The target is a HalOD1 output domain-containing protein from an unclassified Haladaptatus.

Target sequence, possibly a single domain: MDDTNTQTPPIDPPRTTRSPHTPMSELVIQAVADAEECDPLMIAPPLYDVIDPDALDAIYARASPRIEFDYADYHIEITPARRVTLQTQ

Starting nanobody, numbered sequentially along the chain: QVQLVESGGGLVQAGGSLRLSCAASGFTENIVAAHWYRQAPGKEREWVAAISLDTPRTHYADSVKGRFTISRDNAKNTVYLQMNSLKPEDTAVYYCNVLKRRSRFYADQYWGQGTQVTVSA

A model of the two together, with the target as the first chain:
């Protein structure tokens, strides 16, 4: 007896992988470190005292919202284009 | 790993001074920054001061500027916090924190057990 053993592989769910982009937390840290002209690990207070960097990265893994927050003497805006801007206060 | 031991806390009257020490031991290479934090009862932990261990940079919270000085002795792997003109509001457990570099943006953090500072009115 012929067996029509045609198995379609399960359709994979859509990938939920994060963009290969630089993590948003690194972009924020880099922008501040550039403005302060210092090593990224020397910015103060530490960014994690102001905003959870892992949470920030997770937000931008599959979305591009506009987020604003204050950090040290800066007002920080993250645009949907993933651009970080700093305004001194 | 890195072990941190804070010392120098105690009871002091308002207007007095204390000097806190944070001695690091273990695998201390690539420690690049140190911080002091404090936590008062019922409050969230508060950043106090930071020092770079390889440049002259220091930073202070506004609440302590002009009264506290962070410093270091790299030969002893020790960071200090000189606290002058102490106020009852400075009463807290003070914690030392160091950053050991893993990469440009990432560090392992190490914390001490804390030292109590009590400032009486």
């Amino acid at each position: 007896m012929d067996d029509t053993n045609t198995q379609t592989p399960p359709i994979d769910p859509p990938r939920t992988t994060r963009s290969p982009h630089t993590p948003m937390s690194e972009l924020v840290i880099q922008a501040v470190a550039d403005a302060e002209e210092c090593d990224p690990l020397m910015i103060a207070p530490p960014l994690y005292d102001v905003i959870d960097p892992d949470a920030l990265d997770a937000i931008y893994a599959r979305a591009s919202p506009r987020i604003e927050f204050d950090y040290a003497d800066y007002h920080i805006e993250i645009t949907p284009a993933r651009r970080v801007t700093l305004q001194t206060q | 790993q890195v072990q941190l031991v804070e010392s120098g806390g105690g009871l002091v009257q308002a207007g007095g001074s204390l000097r806190l020490s944070c001695a690091a031991s273990g695998f201390t290479e690539n420690i690049v920054a140190a911080h002091w934090y404090r936590q008062a009862p019922g409050k969230e932990r508060e950043w106090v001061a930071a020092i770079s261990l390889d440049t002259p940079r220091t930073h202070y919270a506004d609440s302590v500027k002009g009264r506290f000085t962070i410093s270091r002795d790299n030969a002893k792997n020790t960071v200090y916090l000189q606290m002058n003109s102490l106020k009852p509001e400075d009463t807290a457990v003070y914690y030392c924190n160091v950053l050991k570099r893993r990469s440009r943006f990432y560090a392992d953090q190490y914390w001490g057990q804390g030292t109590q500072v009590t400032v009486s009115a």

All structures and outcomes here are computed predictions, with no laboratory measurement behind them.

With the F105N and Y106V variant, does the binder become less sticky toward the target?

Result: Yes, it is predicted to be far less sticky, so the starting design remains the running best. In the binder's CDR3, F105 lies against target E26, I29, Q30 and P40, while Y106 hydrogen-bonds to target E26. The variant cannot be placed reliably. Losing both aromatic rings probably removes an anchor, though their contributions cannot be separated.

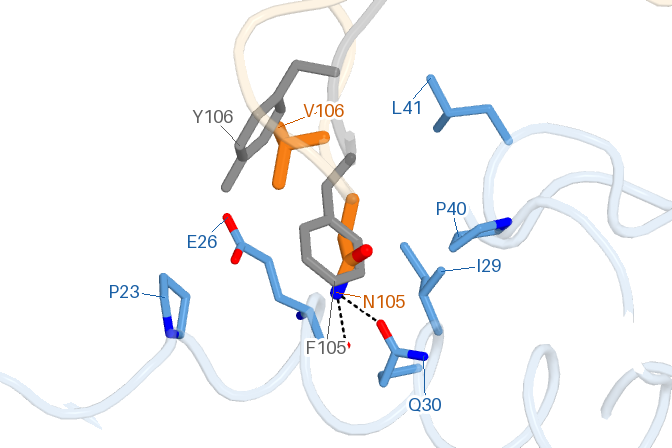
F105N and Y106V near target E26, I29, Q30 and P40, with old side chains gray, new ones orange and target residues blue. These views use one predicted model apiece and draw its polar contacts as dashes; the discussion ignores those that don't recur across predictions.

Does H59I compromise binding relative to the running best?

Result: Yes, predicted binding suffers. In CDR2, isoleucine keeps histidine's contact with target A44 and adds target M42, and binder R57 gains a salt bridge to target E36. However, binder H35 leaves target P46 and binder Y37 leaves target D49. Those losses may outweigh the local gains.

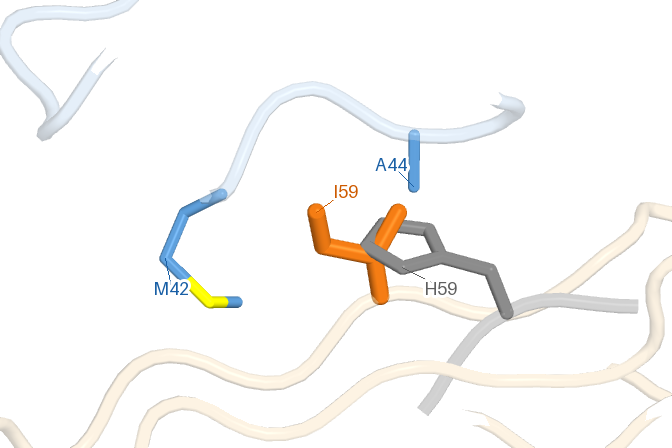
H59I beside target M42 and A44.

Is Q109F a good idea or a bad idea for binding?

Result: A bad idea; modelled binding drops. Q109 in CDR3 rests against target Y48 and hydrogen-bonds to it. Phenylalanine keeps the contact but has no polar group for the bond, which may explain the drop.

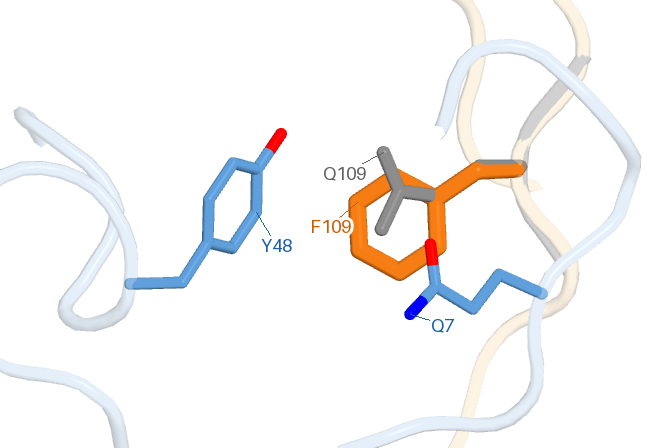
Q109F near target Q7 and Y48, with the old binder laid onto the new pose.

Do R57N and N97S weaken binding?

Result: Yes, the prediction is much weaker. R57 in CDR2 hydrogen-bonds to the backbone of target E36 and E37 and lies against target C38, whereas N97 in CDR3 only grazes target Y48. No dependable binding arrangement emerges for the variant. Losing arginine's reach is a plausible cause, but N97S may contribute.

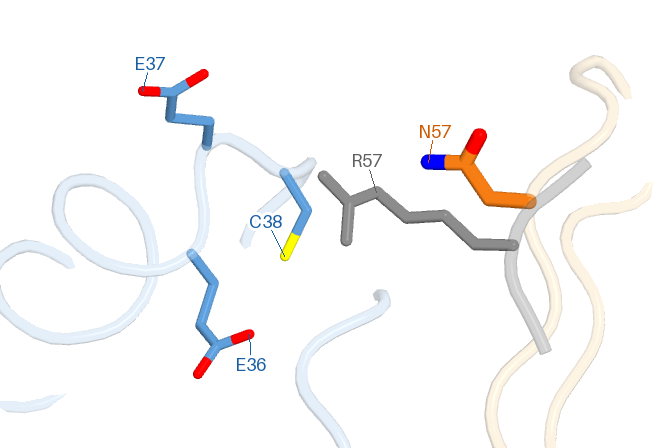
R57N near target E36, E37 and C38.

Does S52T push the binder's affinity up or down?

Result: Down, and sharply, in the prediction. Both side chains touch target M42 from CDR2, and binder D54 now joins in. But binder W47 loses target A44, and binder R57 loses target C38 and the E37 backbone. Threonine adds only a methyl group, so this spot seems to have little spare room.

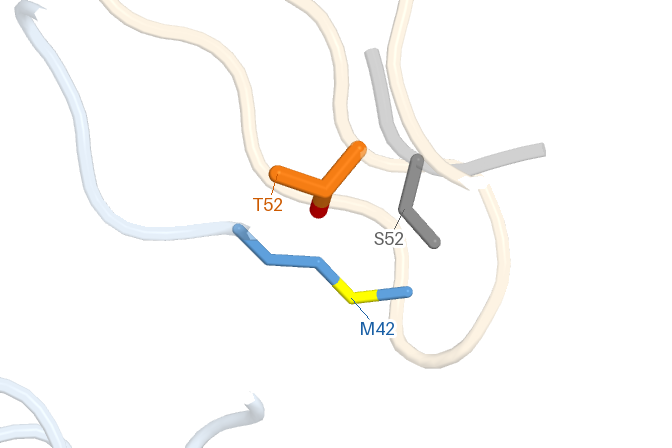
S52T beside target M42.

With V32I and R57S, does the binder become less sticky?

Result: Yes, far less sticky by the calculation. V32 in CDR1 sits against target L41, and R57 holds the target's E36 to C38 stretch. The variant has no trustworthy placement. Isoleucine preserves hydrophobic character while serine gives up length and charge, making R57S the likelier, though unproven, cause.

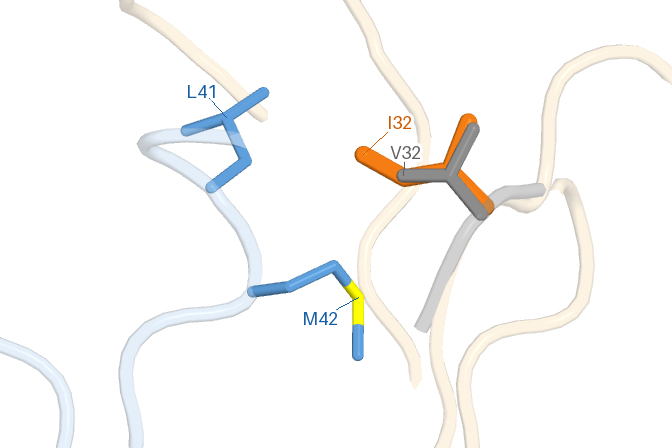
V32I beside target L41 and M42.

Do D54L and S103G compromise binding relative to the running best?

Result: Yes, computed binding is poorer. Position 54 in CDR2 has no lasting target contact in either form, and position 103 in CDR3 only brushes target L41. Elsewhere, binder R57 trades its bond to the target's E37 backbone for a salt bridge with E36, and binder Y37 fits less closely against target D49. The effect may be indirect, through loop shape.

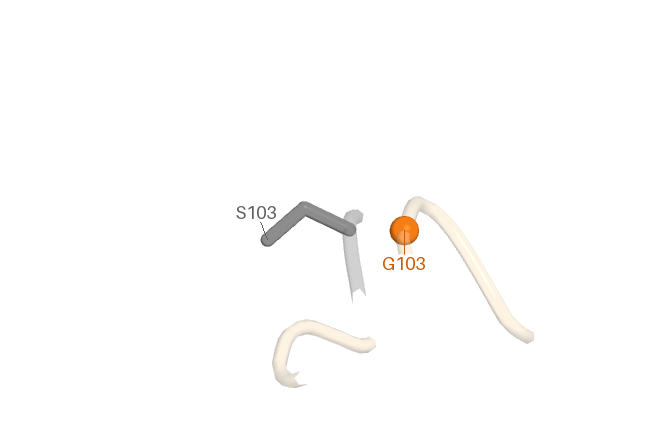
S103G, with no target residue close enough to be drawn.

Are V32Q and R101Q a good idea or a bad idea for binding?

Result: A bad idea; predicted binding falls steeply. Binder V32 and R101 both touch target L41, and R101, in CDR3, forms a salt bridge with target D39. The variant finds no convincing way to sit. Glutamine makes one position polar and the other neutral, and either change could hurt at this hydrophobic patch with an acidic neighbor.

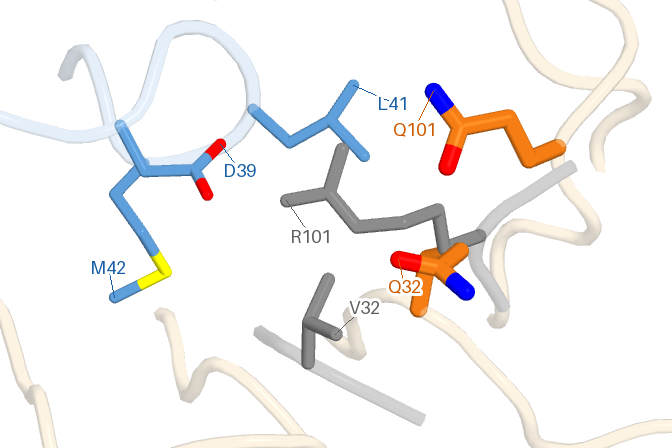
R101Q and V32Q near target D39, L41 and M42.

Does R104Y weaken binding?

Result: No, it strengthens predicted binding, and the variant becomes the running best. Arginine at this CDR3 position touches only target P40. Tyrosine keeps that contact, lies against target Q30 and hydrogen-bonds to it. A ring with a polar tip appears well suited to this proline and glutamine pair.

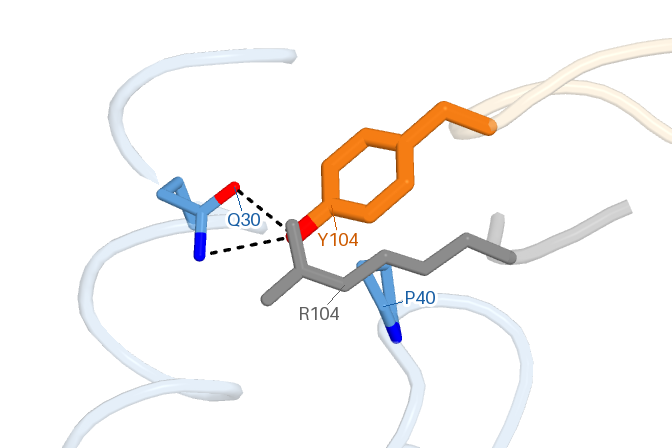
R104Y beside target Q30 and P40.

Does H59R push affinity up or down?

Result: Down, according to the model. In the running best, binder H59 touches target A44 and hydrogen-bonds to the target's M42 backbone. Arginine exchanges both for a salt bridge with target E36, while binder W47 loses target P46. The new charge pair apparently does not repay those losses here.

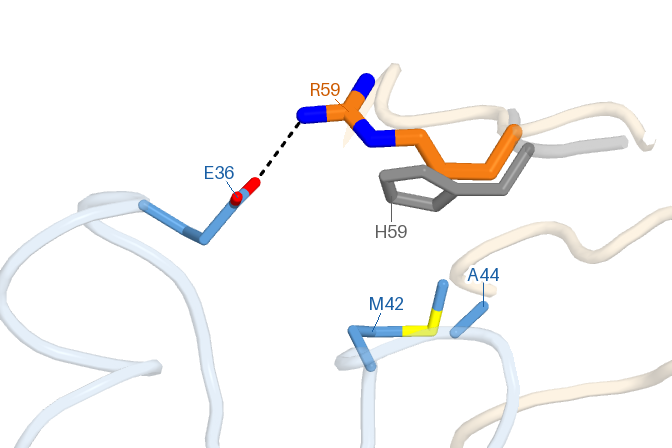
H59R near target E36, M42 and A44.

With R57M and H59V, does the binder become less sticky?

Result: Yes, it is expected to be less sticky. Binder M57 touches target C38 and M42, and binder V59 keeps target A44. Neither side chain can make its predecessor's hydrogen bonds to the target backbone, and binder Q109 also loses its bond to target Y48. Hydrophobic contact alone seems a poor substitute.

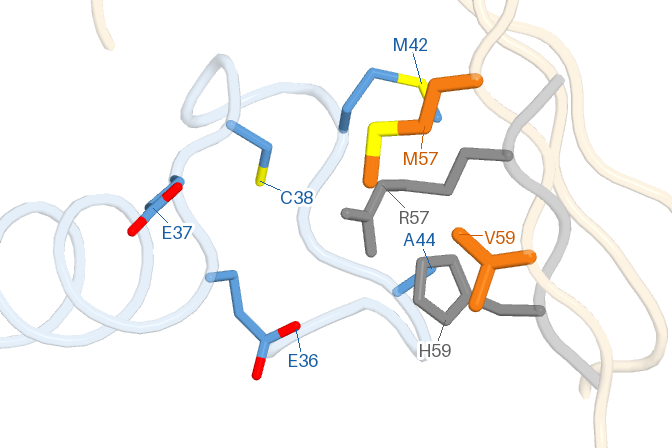
R57M and H59V near target E36, E37, C38, M42 and A44.

Do L53I and H59R compromise binding relative to the running best?

Result: No, they are a predicted improvement, and both join R104Y in the running best. Binder R59 forms a salt bridge with target E36 and this time retains target A44. Binder R57 moves its backbone hydrogen bonding from target E36 and E37 to M42, while binder W47 again loses target P46. Since H59R alone fares worse, L53I makes the difference in this pairing. Neither leucine nor isoleucine steadily touches the target, so it may act by reshaping CDR2.

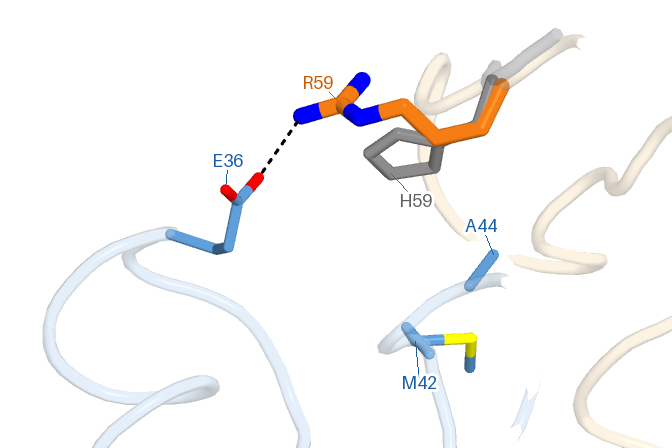
H59R alongside target E36, M42 and A44.

Are R59T and L99P a good idea or a bad idea for binding?

Result: A bad idea; computed binding drops heavily. Binder T59 gives up target E36 and A44 and only skims M42. In CDR3, P99 contacts target L41 more fully than leucine does. The binder shifts, gaining CDR1 contacts with target D39 and L41 but losing those of H35 with target P46 and Y37 with target D49. Either the shorter side chain or proline's backbone constraint could be responsible.

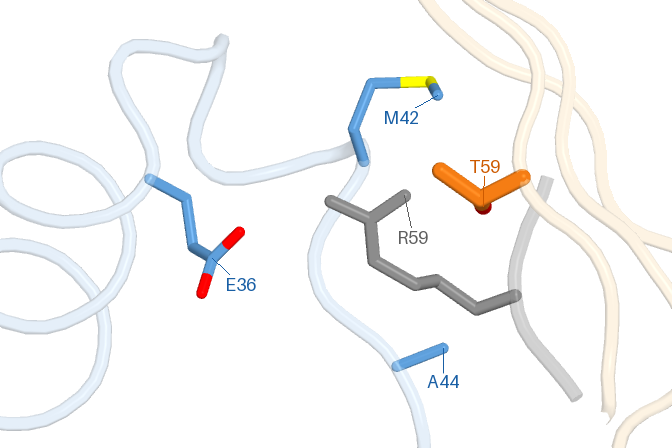
R59T near target E36, M42 and A44.

Do V32I and A33V weaken binding?

Result: No, modelled binding strengthens, and both mutations enter the running best. In CDR1, I32 touches target L41 and M42, as valine does, while V33 gives up alanine's contact with M42 and only grazes L41. The contacts do not explain the gain, though slightly larger hydrophobic side chains may fit better. This also supports suspecting R57S in the earlier pairing with V32I.

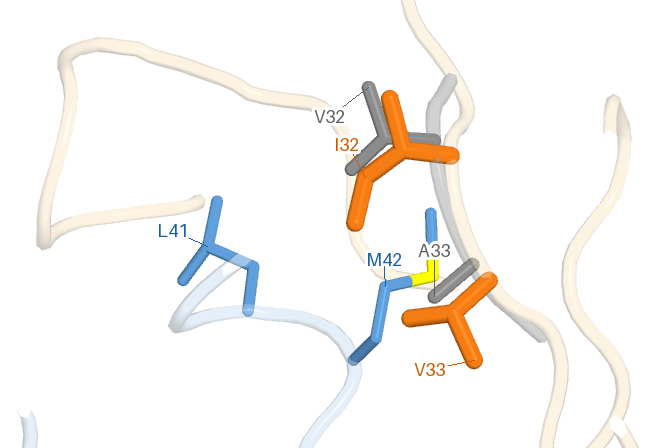
V32I and A33V beside target L41 and M42.

Do R101N and Y106H push affinity up or down?

Result: Far down, the prediction says. Binder R101 pairs with target D39 and touches L41, while binder Y106 lies against target E26 and hydrogen-bonds to it. The variant's position on the target is uncertain. Asparagine lacks the charge and histidine has less reach than tyrosine, so both links to acidic residues may be lost.

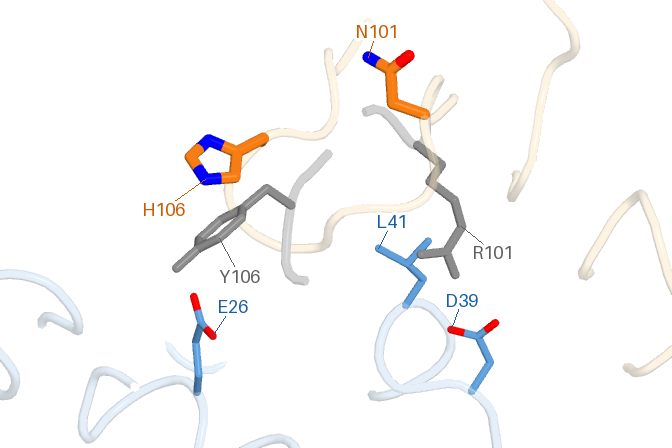
Y106H and R101N near target E26, D39 and L41.

With R57S and Y106A, does the binder become less sticky?

Result: Yes, much less sticky in the model. In the running best, binder R57 forms a salt bridge with target E36, touches C38 and hydrogen-bonds to the M42 backbone; serine hardly reaches M42. Binder A106 loses target E26 and merely brushes L41. Both replacements look too short to maintain the old interactions.

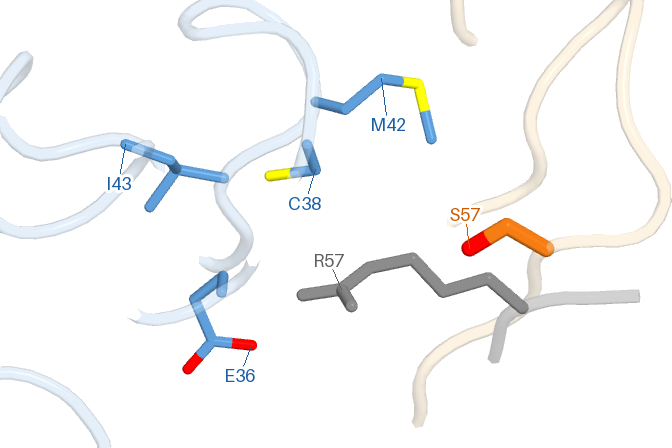
R57S near target E36, C38, M42 and I43.

Do H35Q and R57G compromise binding relative to the running best?

Result: Yes, predicted binding suffers greatly. In CDR1, Q35 loses histidine's contact with target P46, and binder G57 has no side chain to hold target E36 or C38. Binder R59 takes over the bond to the target's M42 backbone and binder V33 settles against target L41, but binder Y37 loosens against target D49. The rearrangement apparently cannot compensate.

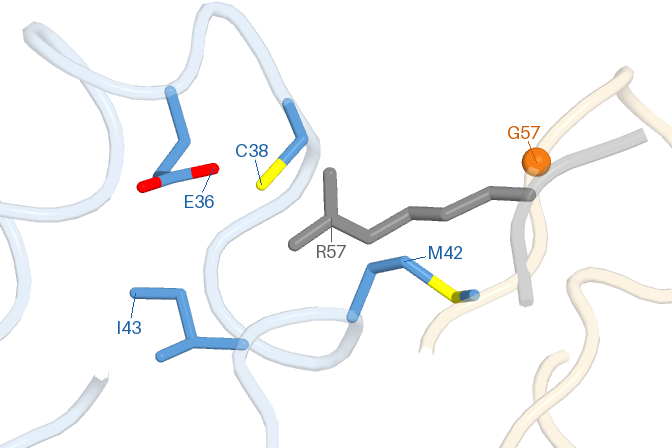
R57G near target E36, C38, M42 and I43.

Are A50Y and F105L a good idea or a bad idea for binding?

Result: A bad idea; expected binding falls a long way. In CDR2, A50 only skims target A44, whereas tyrosine lies against target M42. Binder L105 keeps target E26 and I29 and adds S25, but loses Q30 and P40. Binder Y104 and Y106 find extra contacts, yet H35 and Y37 lose target P46 and D49. Crowding at position 50, the missing ring at 105, or both may be responsible.

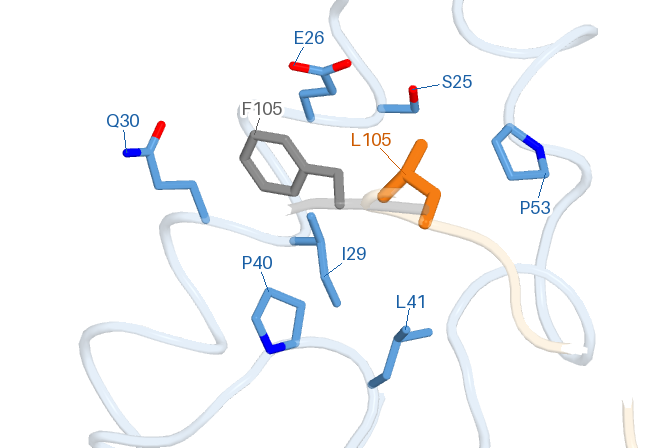
F105L among target S25, E26, I29, Q30, P40, L41 and P53.

The best design overall carries V32I, A33V, L53I, H59R and R104Y. It is predicted to bind far better than the start, with a confidently modelled interface.

Final sequence: QVQLVESGGGLVQAGGSLRLSCAASGFTENIIVAHWYRQAPGKEREWVAAISIDTPRTRYADSVKGRFTISRDNAKNTVYLQMNSLKPEDTAVYYCNVLKRRSYFYADQYWGQGTQVTVSA

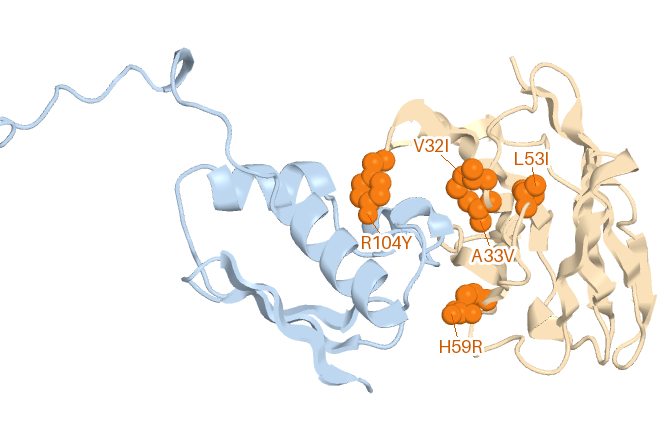
The final complex, with the target pale blue, the binder pale orange and side chains that differ from the start as orange spheres.

What does this target want from a binder?

The predictions favor aromatic CDR3 residues against the target's E26 to Q30 helix and nearby P40: F105 for broad contact, with Y104 and Y106 hydrogen-bonding to target Q30 and E26. Target L41 and M42 suit modest hydrophobic side chains, such as binder I32 and A107, with a small serine at binder position 52.

The acidic target residues E36 and D39 favor long, positive partners, supplied by binder R57 and R101. Every variant replacing either fares worse, although each carries another mutation too. Binder R59 helps when paired with I53, and in the final design it rests against target A44.

Further along, the predictions favor keeping binder H35 against target P46, framework W47 against target A44 and P45, framework Y37 hydrogen-bonded to target D49, and a polar Q109 beside target Y48. They argue against shortening R57 or R101, removing the CDR3 rings, enlarging position 52, or trading hydrogen bonds for purely hydrophobic contact. A new local contact is usually a poor bargain if it pulls the binder away from target P46 and D49.